Biochemist: What surface of the target does the binder cover?

Structural biologist: A largely helical patch on a DUF2247 family protein from Listeria, where a tryptophan and several aliphatic side chains lie among acidic ones. Every structure and outcome here reflects a computer model's prediction of the interface, not a laboratory measurement.

Biochemist: Then these are the sequences.

Target: MNTLKIKIPLKFLLTSVNVTWDDIIFGVKNEYLVSLSVSEYAMYLLEKNDEDLQDEIINLAWGDKNDIDDYIYNYLRKSNVNTETVKDKFLYVLLKLVWENKNDYTDPLEVIEDLYADLGYPSEIDHLVRHMPMKHKDMGSIELNVAEMYKDWEAFLMKKSKKYL

Starting 85-residue minibinder: GPSVEEAFEIAEELRGVLSPDAFADLMRSVNISKSHYRKQKAEAGSGEAKAAVDEKMIRPLTALMTRALKAANTPEGEVYLKILQ

In silico complex, binder last:
Amino acid sequence: MNTLKIKIPLKFLLTSVNVTWDDIIFGVKNEYLVSLSVSEYAMYLLEKNDEDLQDEIINLAWGDKNDIDDYIYNYLRKSNVNTETVKDKFLYVLLKLVWENKNDYTDPLEVIEDLYADLGYPSEIDHLVRHMPMKHKDMGSIELNVAEMYKDWEAFLMKKSKKYL
Amino acid sequence: GPSVEEAFEIAEELRGVLSPDAFADLMRSVNISKSHYRKQKAEAGSGEAKAAVDEKMIRPLTALMTRALKAANTPEGEVYLKILQ
Repeated sequence: MNTLKIKIPLKFLLTSVNVTWDDIIFGVKNEYLVSLSVSEYAMYLLEKNDEDLQDEIINLAWGDKNDIDDYIYNYLRKSNVNTETVKDKFLYVLLKLVWENKNDYTDPLEVIEDLYADLGYPSEIDHLVRHMPMKHKDMGSIELNVAEMYKDWEAFLMKKSKKYL
Repeated sequence: GPSVEEAFEIAEELRGVLSPDAFADLMRSVNISKSHYRKQKAEAGSGEAKAAVDEKMIRPLTALMTRALKAANTPEGEVYLKILQ
């Protein structure tokens, strides 16, 4: 599911999209978030101080592994978190995270190909993983194709950022 | 800001600041946190691990008391809000 073993810092997720418990549980289930993110999200809600919280949620803030594991288990028994809404958020966040750290990768476009497969071949980014018809025989065409793909990647992120403002 | 032990002492002092119901609600959560704190401190193998437990625990304790004090909205509570910062 997470071929690259990318871990999203919870703060990065919180500042990128509107986060719900579905998103947190999906992220932990698919190993995009560490399980302690459950505790940190409960802590975030506690510090936000704009709504009443149930005792169960408050107790997650203590970071007890058994409480975290029980909450995840019970949540998944009652809810399907593998929804298009949740996957769309993670597609955006993962592409944004790789974009901001693209200098850490030998080939950032290959990372997109792995994310595409891991997230079930989302049609929204088909154009970020396609090969050009002229292939690799023309050095000018190859360089132009790569430049166009980076431009398309940035454009995708700009479009999605407006959706999640 | 206070240490974890100072935060537990402050929580007890809020009996005189909060309504009886608000104080009971706060102390239910605080007593659970004492149990977790003692367990995690006992399991910590180094001074650094013990200090990490303290830093981890002070955040939710401070947040719980801050929420209760803001809801009470009294002059006495404002003194404690400053201490908790």

Each round is compared with the parent, the best design so far. The first makes the substitution H36L in the binder's helix 2. What happens?

Structural biologist: Predicted affinity is higher, so this becomes the parent. Leucine lies against the target's Trp62 and Asp64, as histidine does. A nonpolar side chain may suit the tryptophan ring, but the unchanged partners leave the gain unexplained.

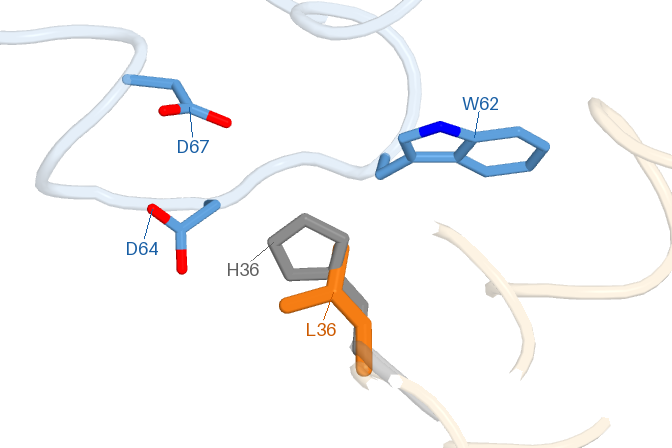
H36L near the target's Trp62, Asp64 and Asp67, with the old side chain gray, the new one orange and target residues blue. Only one of the repeated predictions is pictured each time, with dashes for its possible hydrogen bonds; the description keeps to bonds found in a majority of the models.

Biochemist: Next come A7L in helix 1 and P60I in helix 3.

Structural biologist: That design is a far better predicted binder, and both substitutions carry forward. Pro60 touches the target's Met43 and Trp62; isoleucine also reaches Leu46, plausibly filling out this hydrophobic patch while restoring the backbone hydrogen bond donor that proline lacks. Position 7 has no consistent target contact with either residue.

Elsewhere, the binder's Ser33 gains a hydrogen bond to Trp62, Tyr37 settles against that ring, and Ile32 meets the target's Asp55. The binder's Leu61 and Leu64 leave Trp62, and its Arg67 stops resting against Leu46. Position 60 is the more direct explanation, but neither substitution is tested alone.

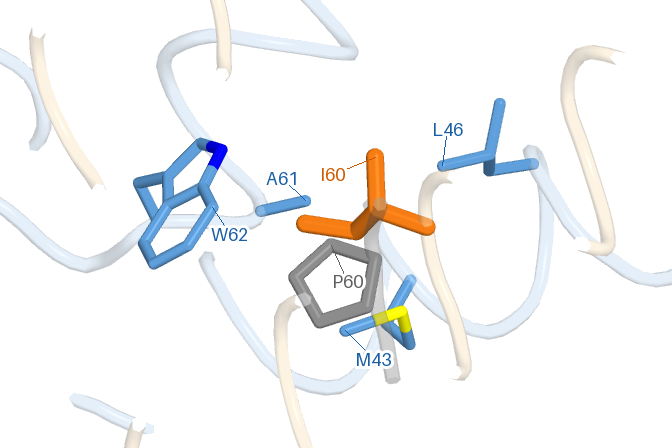
P60I with the target's Met43, Leu46, Ala61 and Trp62.

Biochemist: What about R28K in helix 2 with L64E in helix 3?

Structural biologist: Predicted affinity is much lower. Arg28 has no stable contact in this parent, and lysine only grazes the target's Asp55. Leu64 rests against the target's Ile58, which glutamate hardly reaches. The binder's Ile60, Ala63 and Arg67 each lose a contact too. Placing a charge beside a hydrophobic residue, on an already acidic surface, may be costly.

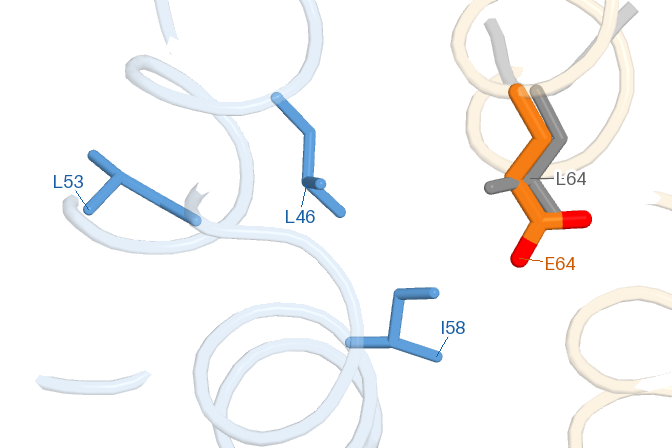
L64E with the target's Leu46, Leu53 and Ile58.

Biochemist: And Y37F, in helix 2?

Structural biologist: It is level by the score, so the parent stays. Phenylalanine lies against the target's Trp62 just as tyrosine does, suggesting that the hydroxyl contributes little.

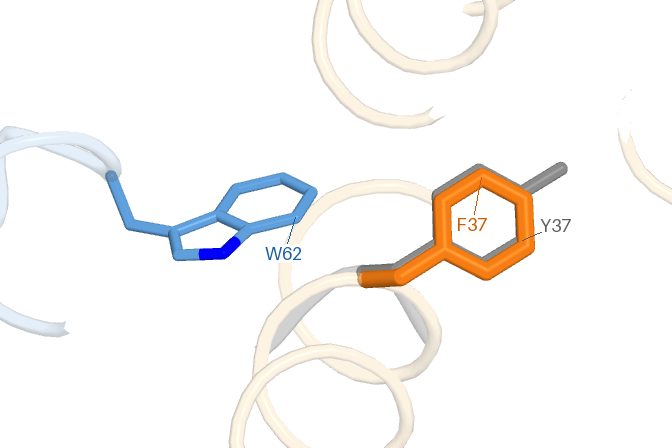
Y37F beside the target's Trp62.

Biochemist: Does the larger ring of Y37W make a difference?

Structural biologist: Predicted affinity is about the same, and tyrosine remains. Tryptophan keeps the contact with the target's Trp62 without finding another partner. There seems to be room for a bigger ring, but no reward.

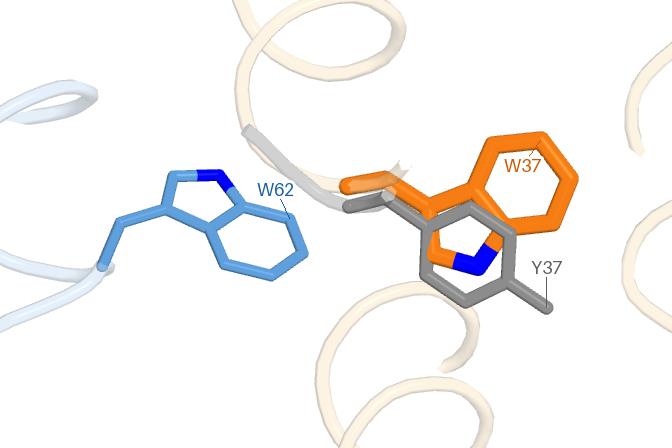
Y37W beside the target's Trp62.

Biochemist: How do S29M in helix 2 and I60W in helix 3 fare?

Structural biologist: Together they are predicted to diminish binding sharply, and the binder sits in a different pose. Ser29 brushes the target's Leu53 and Ile58, whereas methionine lands on its Glu40. Tryptophan at 60 keeps Met43 and Trp62 but trades Leu46 for the target's Leu36, Ser39 and Gly63. Either enlarged side chain could be too bulky for the original arrangement.

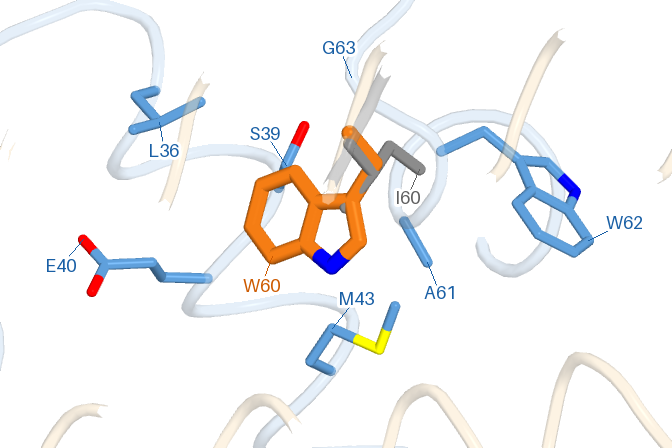
I60W, with the old binder laid onto the new pose, among the target's Leu36, Ser39, Glu40, Met43, Ala61, Trp62 and Gly63.

Biochemist: What does V53L do in helix 3?

Structural biologist: It leaves predicted binding essentially unchanged and is not kept. Valine and leucine both only skim the target's Trp62. The binder's Lys56 gains a hydrogen bond to the target's Ala61 backbone while its Gln40 loses touch with Trp62, with no evident net benefit.

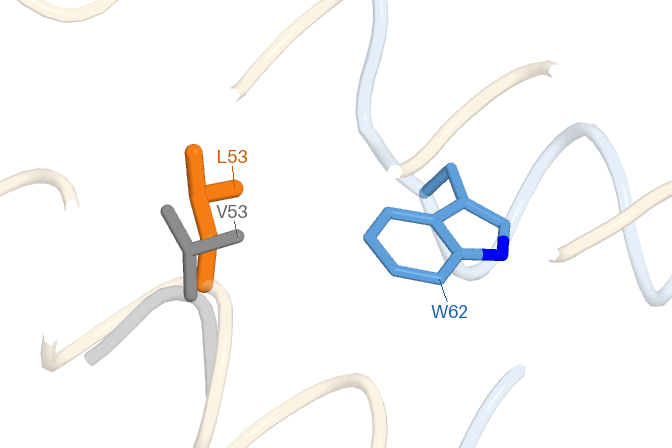
V53L near the target's Trp62.

Biochemist: Now two substitutions in helix 2, S29V and Y37I.

Structural biologist: The result is far inferior by the score. Valine makes only glancing contact, with the target's Asp55 and Ile58 instead of Leu53 and Ile58. Isoleucine hardly reaches Trp62, which tyrosine lies against. The binder's Ser33 and Gln40 also lose interactions with Trp62, and Ile32 leaves Asp55.

Position 37 may need an aromatic ring, and two beta-branched residues may strain the helix. Position 29 also changes in both this design and the S29M pair, so the cause remains uncertain.

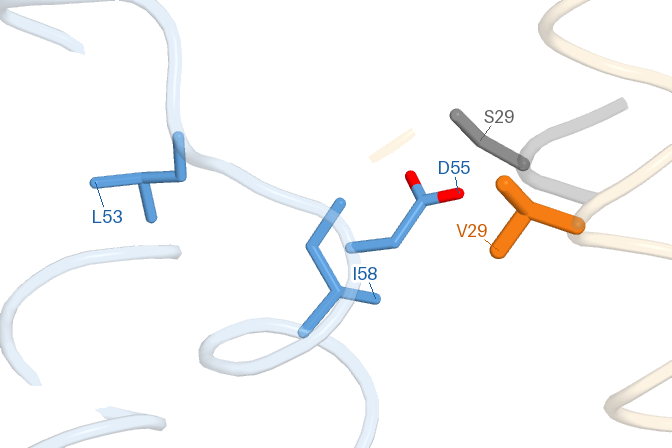
S29V with the target's Leu53, Asp55 and Ile58.

Biochemist: How does M57F, in helix 3, compare?

Structural biologist: It is a poorer predicted binder. Both methionine and phenylalanine contact the target's Trp62, so the partners alone don't explain it. Perhaps a broad, rigid ring fits this spot less comfortably than an aliphatic chain.

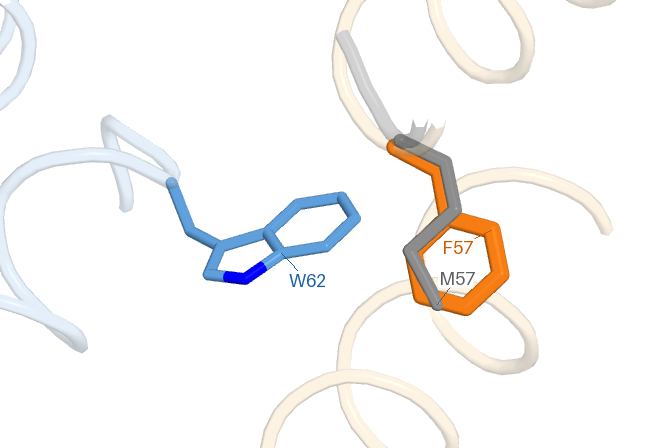
M57F beside the target's Trp62.

Biochemist: What happens with R28K by itself?

Structural biologist: Predicted affinity hardly moves, and arginine stays. Lysine preserves the positive charge and brushes the target's Asp55, where this parent's arginine has no lasting contact. That points to L64E as the main cause of the large loss when the two are combined.

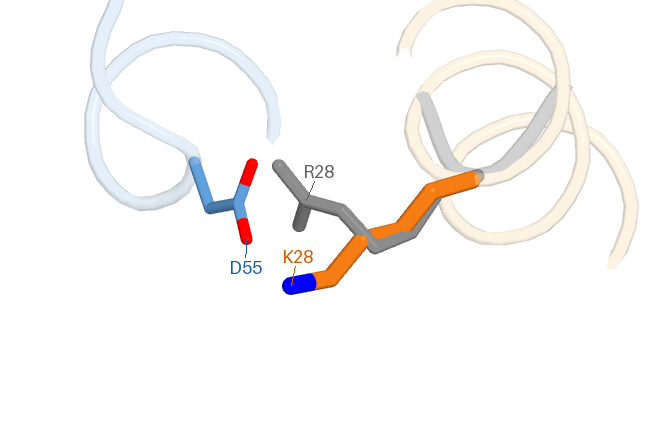
R28K near the target's Asp55.

Biochemist: Then L36H, which restores the starting residue?

Structural biologist: It is superior by the score and becomes the parent. Leucine here contacts only the target's Trp62; histidine keeps that and adds a hydrogen bond to Asn59. The binder's Ile32 also gains the target's Ile58, and its Lys39 forms a salt bridge with the target's Asp64.

The starting design's histidine lacks that hydrogen bond. The adjustments accompanying A7L and P60I may bring Asn59 within reach, which would explain why the preference reverses.

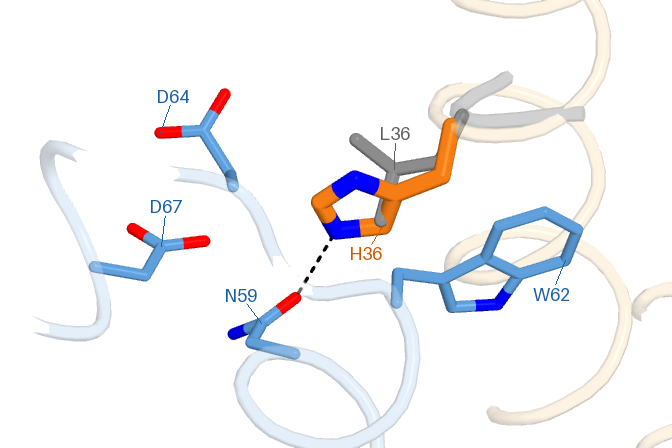
L36H with the target's Asn59, Trp62, Asp64 and Asp67.

Biochemist: What comes of R28Y with I60S?

Structural biologist: A much poorer predicted binder. In the current parent, Arg28 forms a salt bridge with the target's Asp55, and tyrosine replaces it with a hydrogen bond. Serine at 60 keeps Trp62 but loses Met43 and Leu46. The binder's Lys39 salt bridge and Leu64's contact with Ile58 disappear as well. A small polar residue probably leaves the hydrophobic patch uncovered, though the lost charge may share the blame.

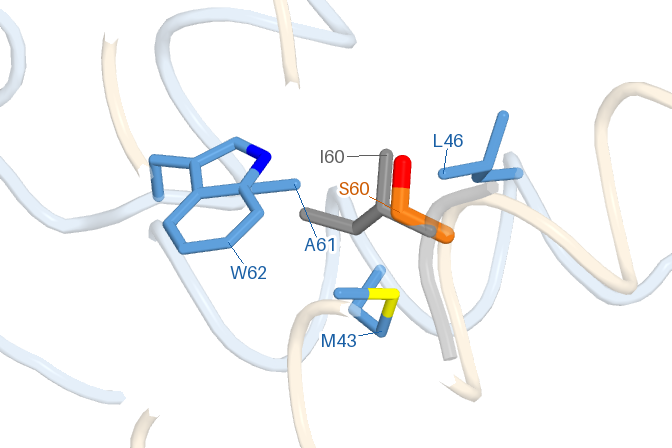
I60S with the target's Met43, Leu46, Ala61 and Trp62.

Biochemist: And R59H with R67K, both in helix 3?

Structural biologist: The pair is predicted to diminish binding. Histidine keeps Arg59's contact with the target's Met43 but not its salt bridge to Glu47. Arg67 hydrogen-bonds to the target's backbone at Leu46 and Glu51; lysine holds only the Glu51 bond, keeps touching Leu53, and exchanges Asn49 for Asp52. Arginine's reach and multiple donors seem suited to both sites, although the two effects can't be separated.

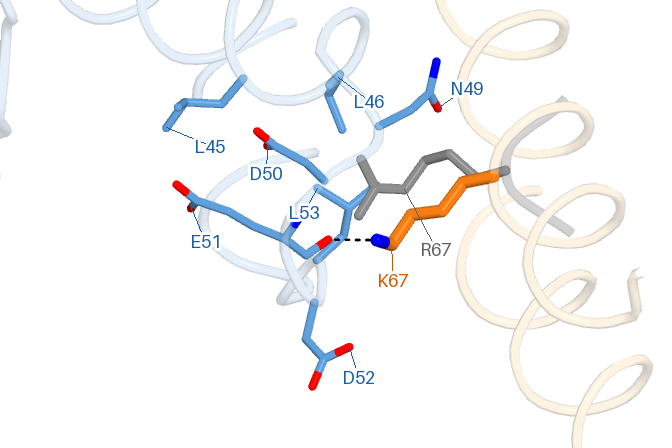
R67K with the target's Leu45, Leu46 and the loop from Asn49 to Leu53.

Biochemist: Suppose Y37F is combined with M57I.

Structural biologist: Predicted affinity is comparable to the parent's, and neither is adopted. Both positions remain against the target's Trp62. Since Y37F alone is neutral in an earlier parent, isoleucine seems acceptable at 57, consistent with a preference for aliphatic chains over phenylalanine.

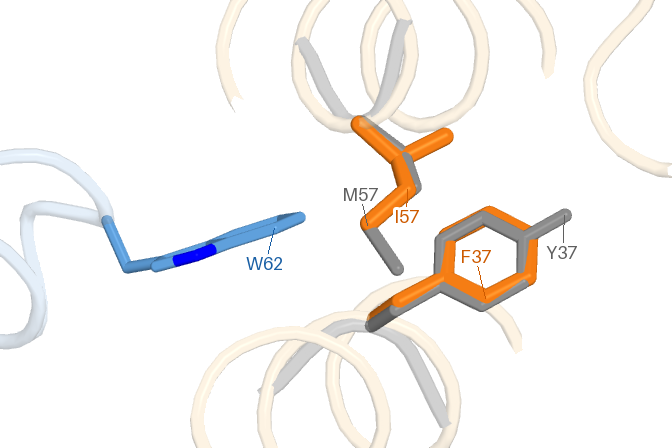
Y37F and M57I around the target's Trp62.

Biochemist: What about I32L, in helix 2?

Structural biologist: The design is neither superior nor inferior by the score, so isoleucine stays. Both isomers rest against the target's Asp55 and Ile58. Nonpolar bulk apparently matters more here than where the chain branches.

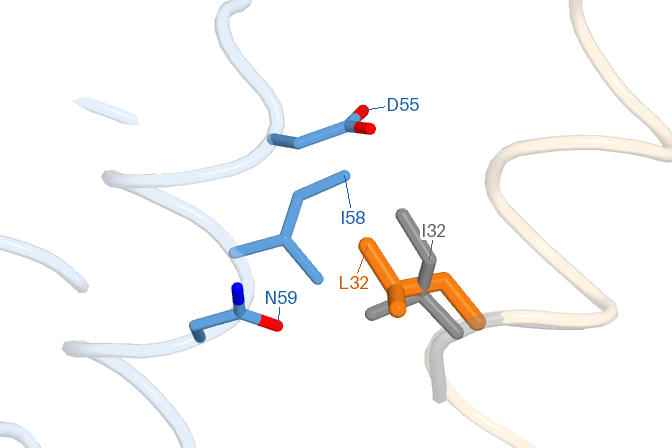
I32L with the target's Asp55, Ile58 and Asn59.

Biochemist: How does V53N turn out?

Structural biologist: It is an equivalent predicted binder, and the parent stands. Asparagine, like valine, only grazes the target's Trp62. With leucine tolerated too, this position looks peripheral enough to take polar or nonpolar residues.

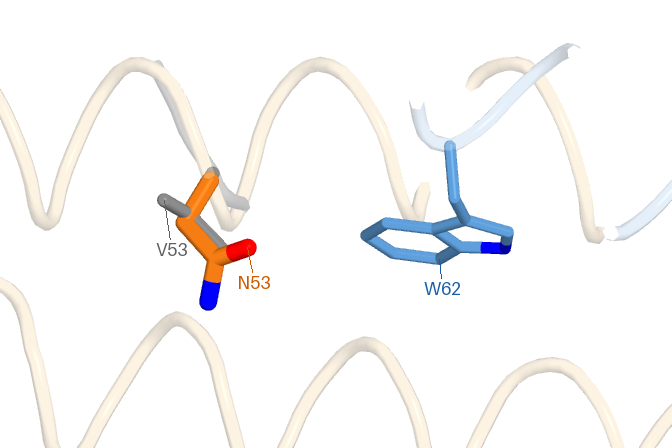
V53N near the target's Trp62.

Biochemist: Next is S33E in helix 2 with A63L in helix 3.

Structural biologist: Predicted affinity is far lower. Glutamate retains Ser33's hydrogen bond to the target's Trp62, but lies against Ile58 instead of the ring. Leucine adds the target's Leu53 to Ala63's partners, Leu46 and Glu47. The binder's Lys56 gains contacts with Met43 and the Ala61 backbone, yet Arg28 loses its salt bridge and Ile32 loses both Asp55 and Ile58. Either larger side chain might wedge helix 2 away, and the added negative charge may also be unwelcome.

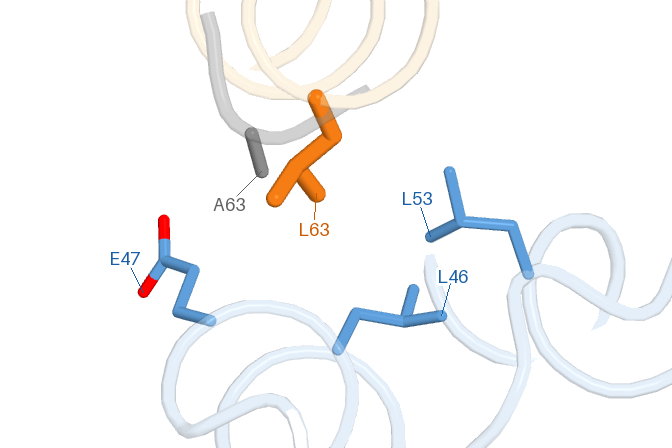
A63L with the target's Leu46, Glu47 and Leu53.

Biochemist: And K56I, in helix 3?

Structural biologist: It is predicted neither to boost nor to diminish binding, so lysine stays. Isoleucine still touches the target's Trp62 but cannot make lysine's hydrogen bond to that residue's backbone. The binder's Arg67 gains interactions with the target's Leu45, Leu46 and Asn49, which may compensate.

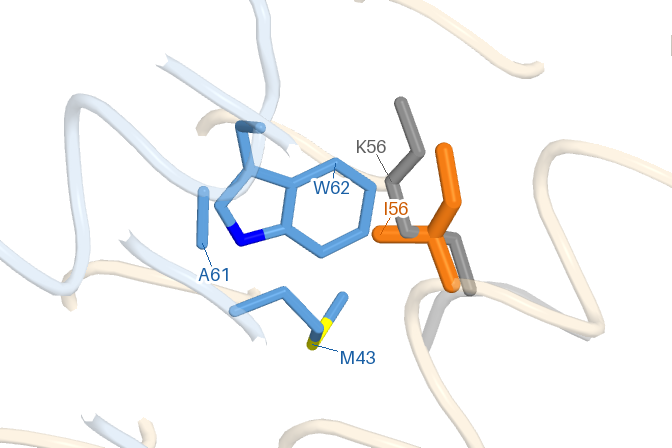
K56I with the target's Met43, Ala61 and Trp62.

Biochemist: Which design is best overall?

Structural biologist: The one from the L36H round. With histidine restored, it differs from the start only by A7L and P60I. It is a far better predicted binder than the starting design, and its interface is modelled with confidence.

Final design: GPSVEELFEIAEELRGVLSPDAFADLMRSVNISKSHYRKQKAEAGSGEAKAAVDEKMIRILTALMTRALKAANTPEGEVYLKILQ

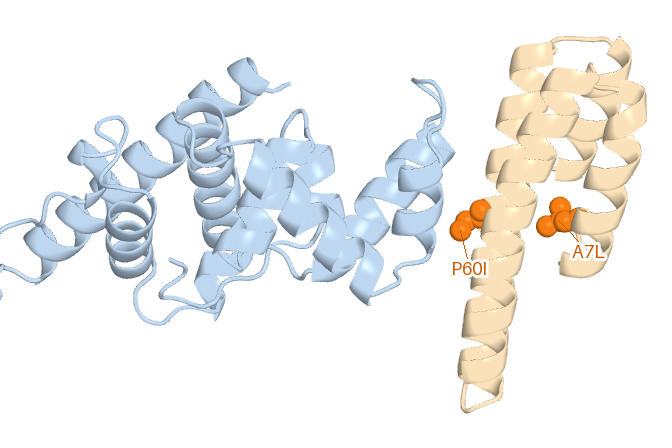
The whole final complex, with the target pale blue, the binder pale orange and side chains that differ from the start as orange spheres.

Biochemist: So what does this target want from a binder?

Structural biologist: The predictions favor a close fit around the target's Trp62 and the neighboring Met43, Leu46 and Ile58. On the binder, that means a medium-sized hydrophobic residue such as isoleucine at 60, leucine at 64, aliphatic chains at 32 and 57, and probably an aromatic ring at 37. Ser33 and Gln40 add hydrogen bonds to Trp62, and histidine is preferred at 36 when it can reach Asn59.

Around that center, the favored design answers acidic residues with positive charges: the binder's Arg28, Lys39 and Arg59 pair with the target's Asp55, Asp64 and Glu47, while its Arg67 holds the target's backbone at Leu46 and Glu51. Binder positions 53 and 56 appear more forgiving.

The clearest things to avoid are glutamate at 64 and phenylalanine at 57. Paired substitutions argue more tentatively against tryptophan or serine at 60, isoleucine at 37, replacing the arginines at 59 and 67, and enlarging the small residues at 29, 33 and 63.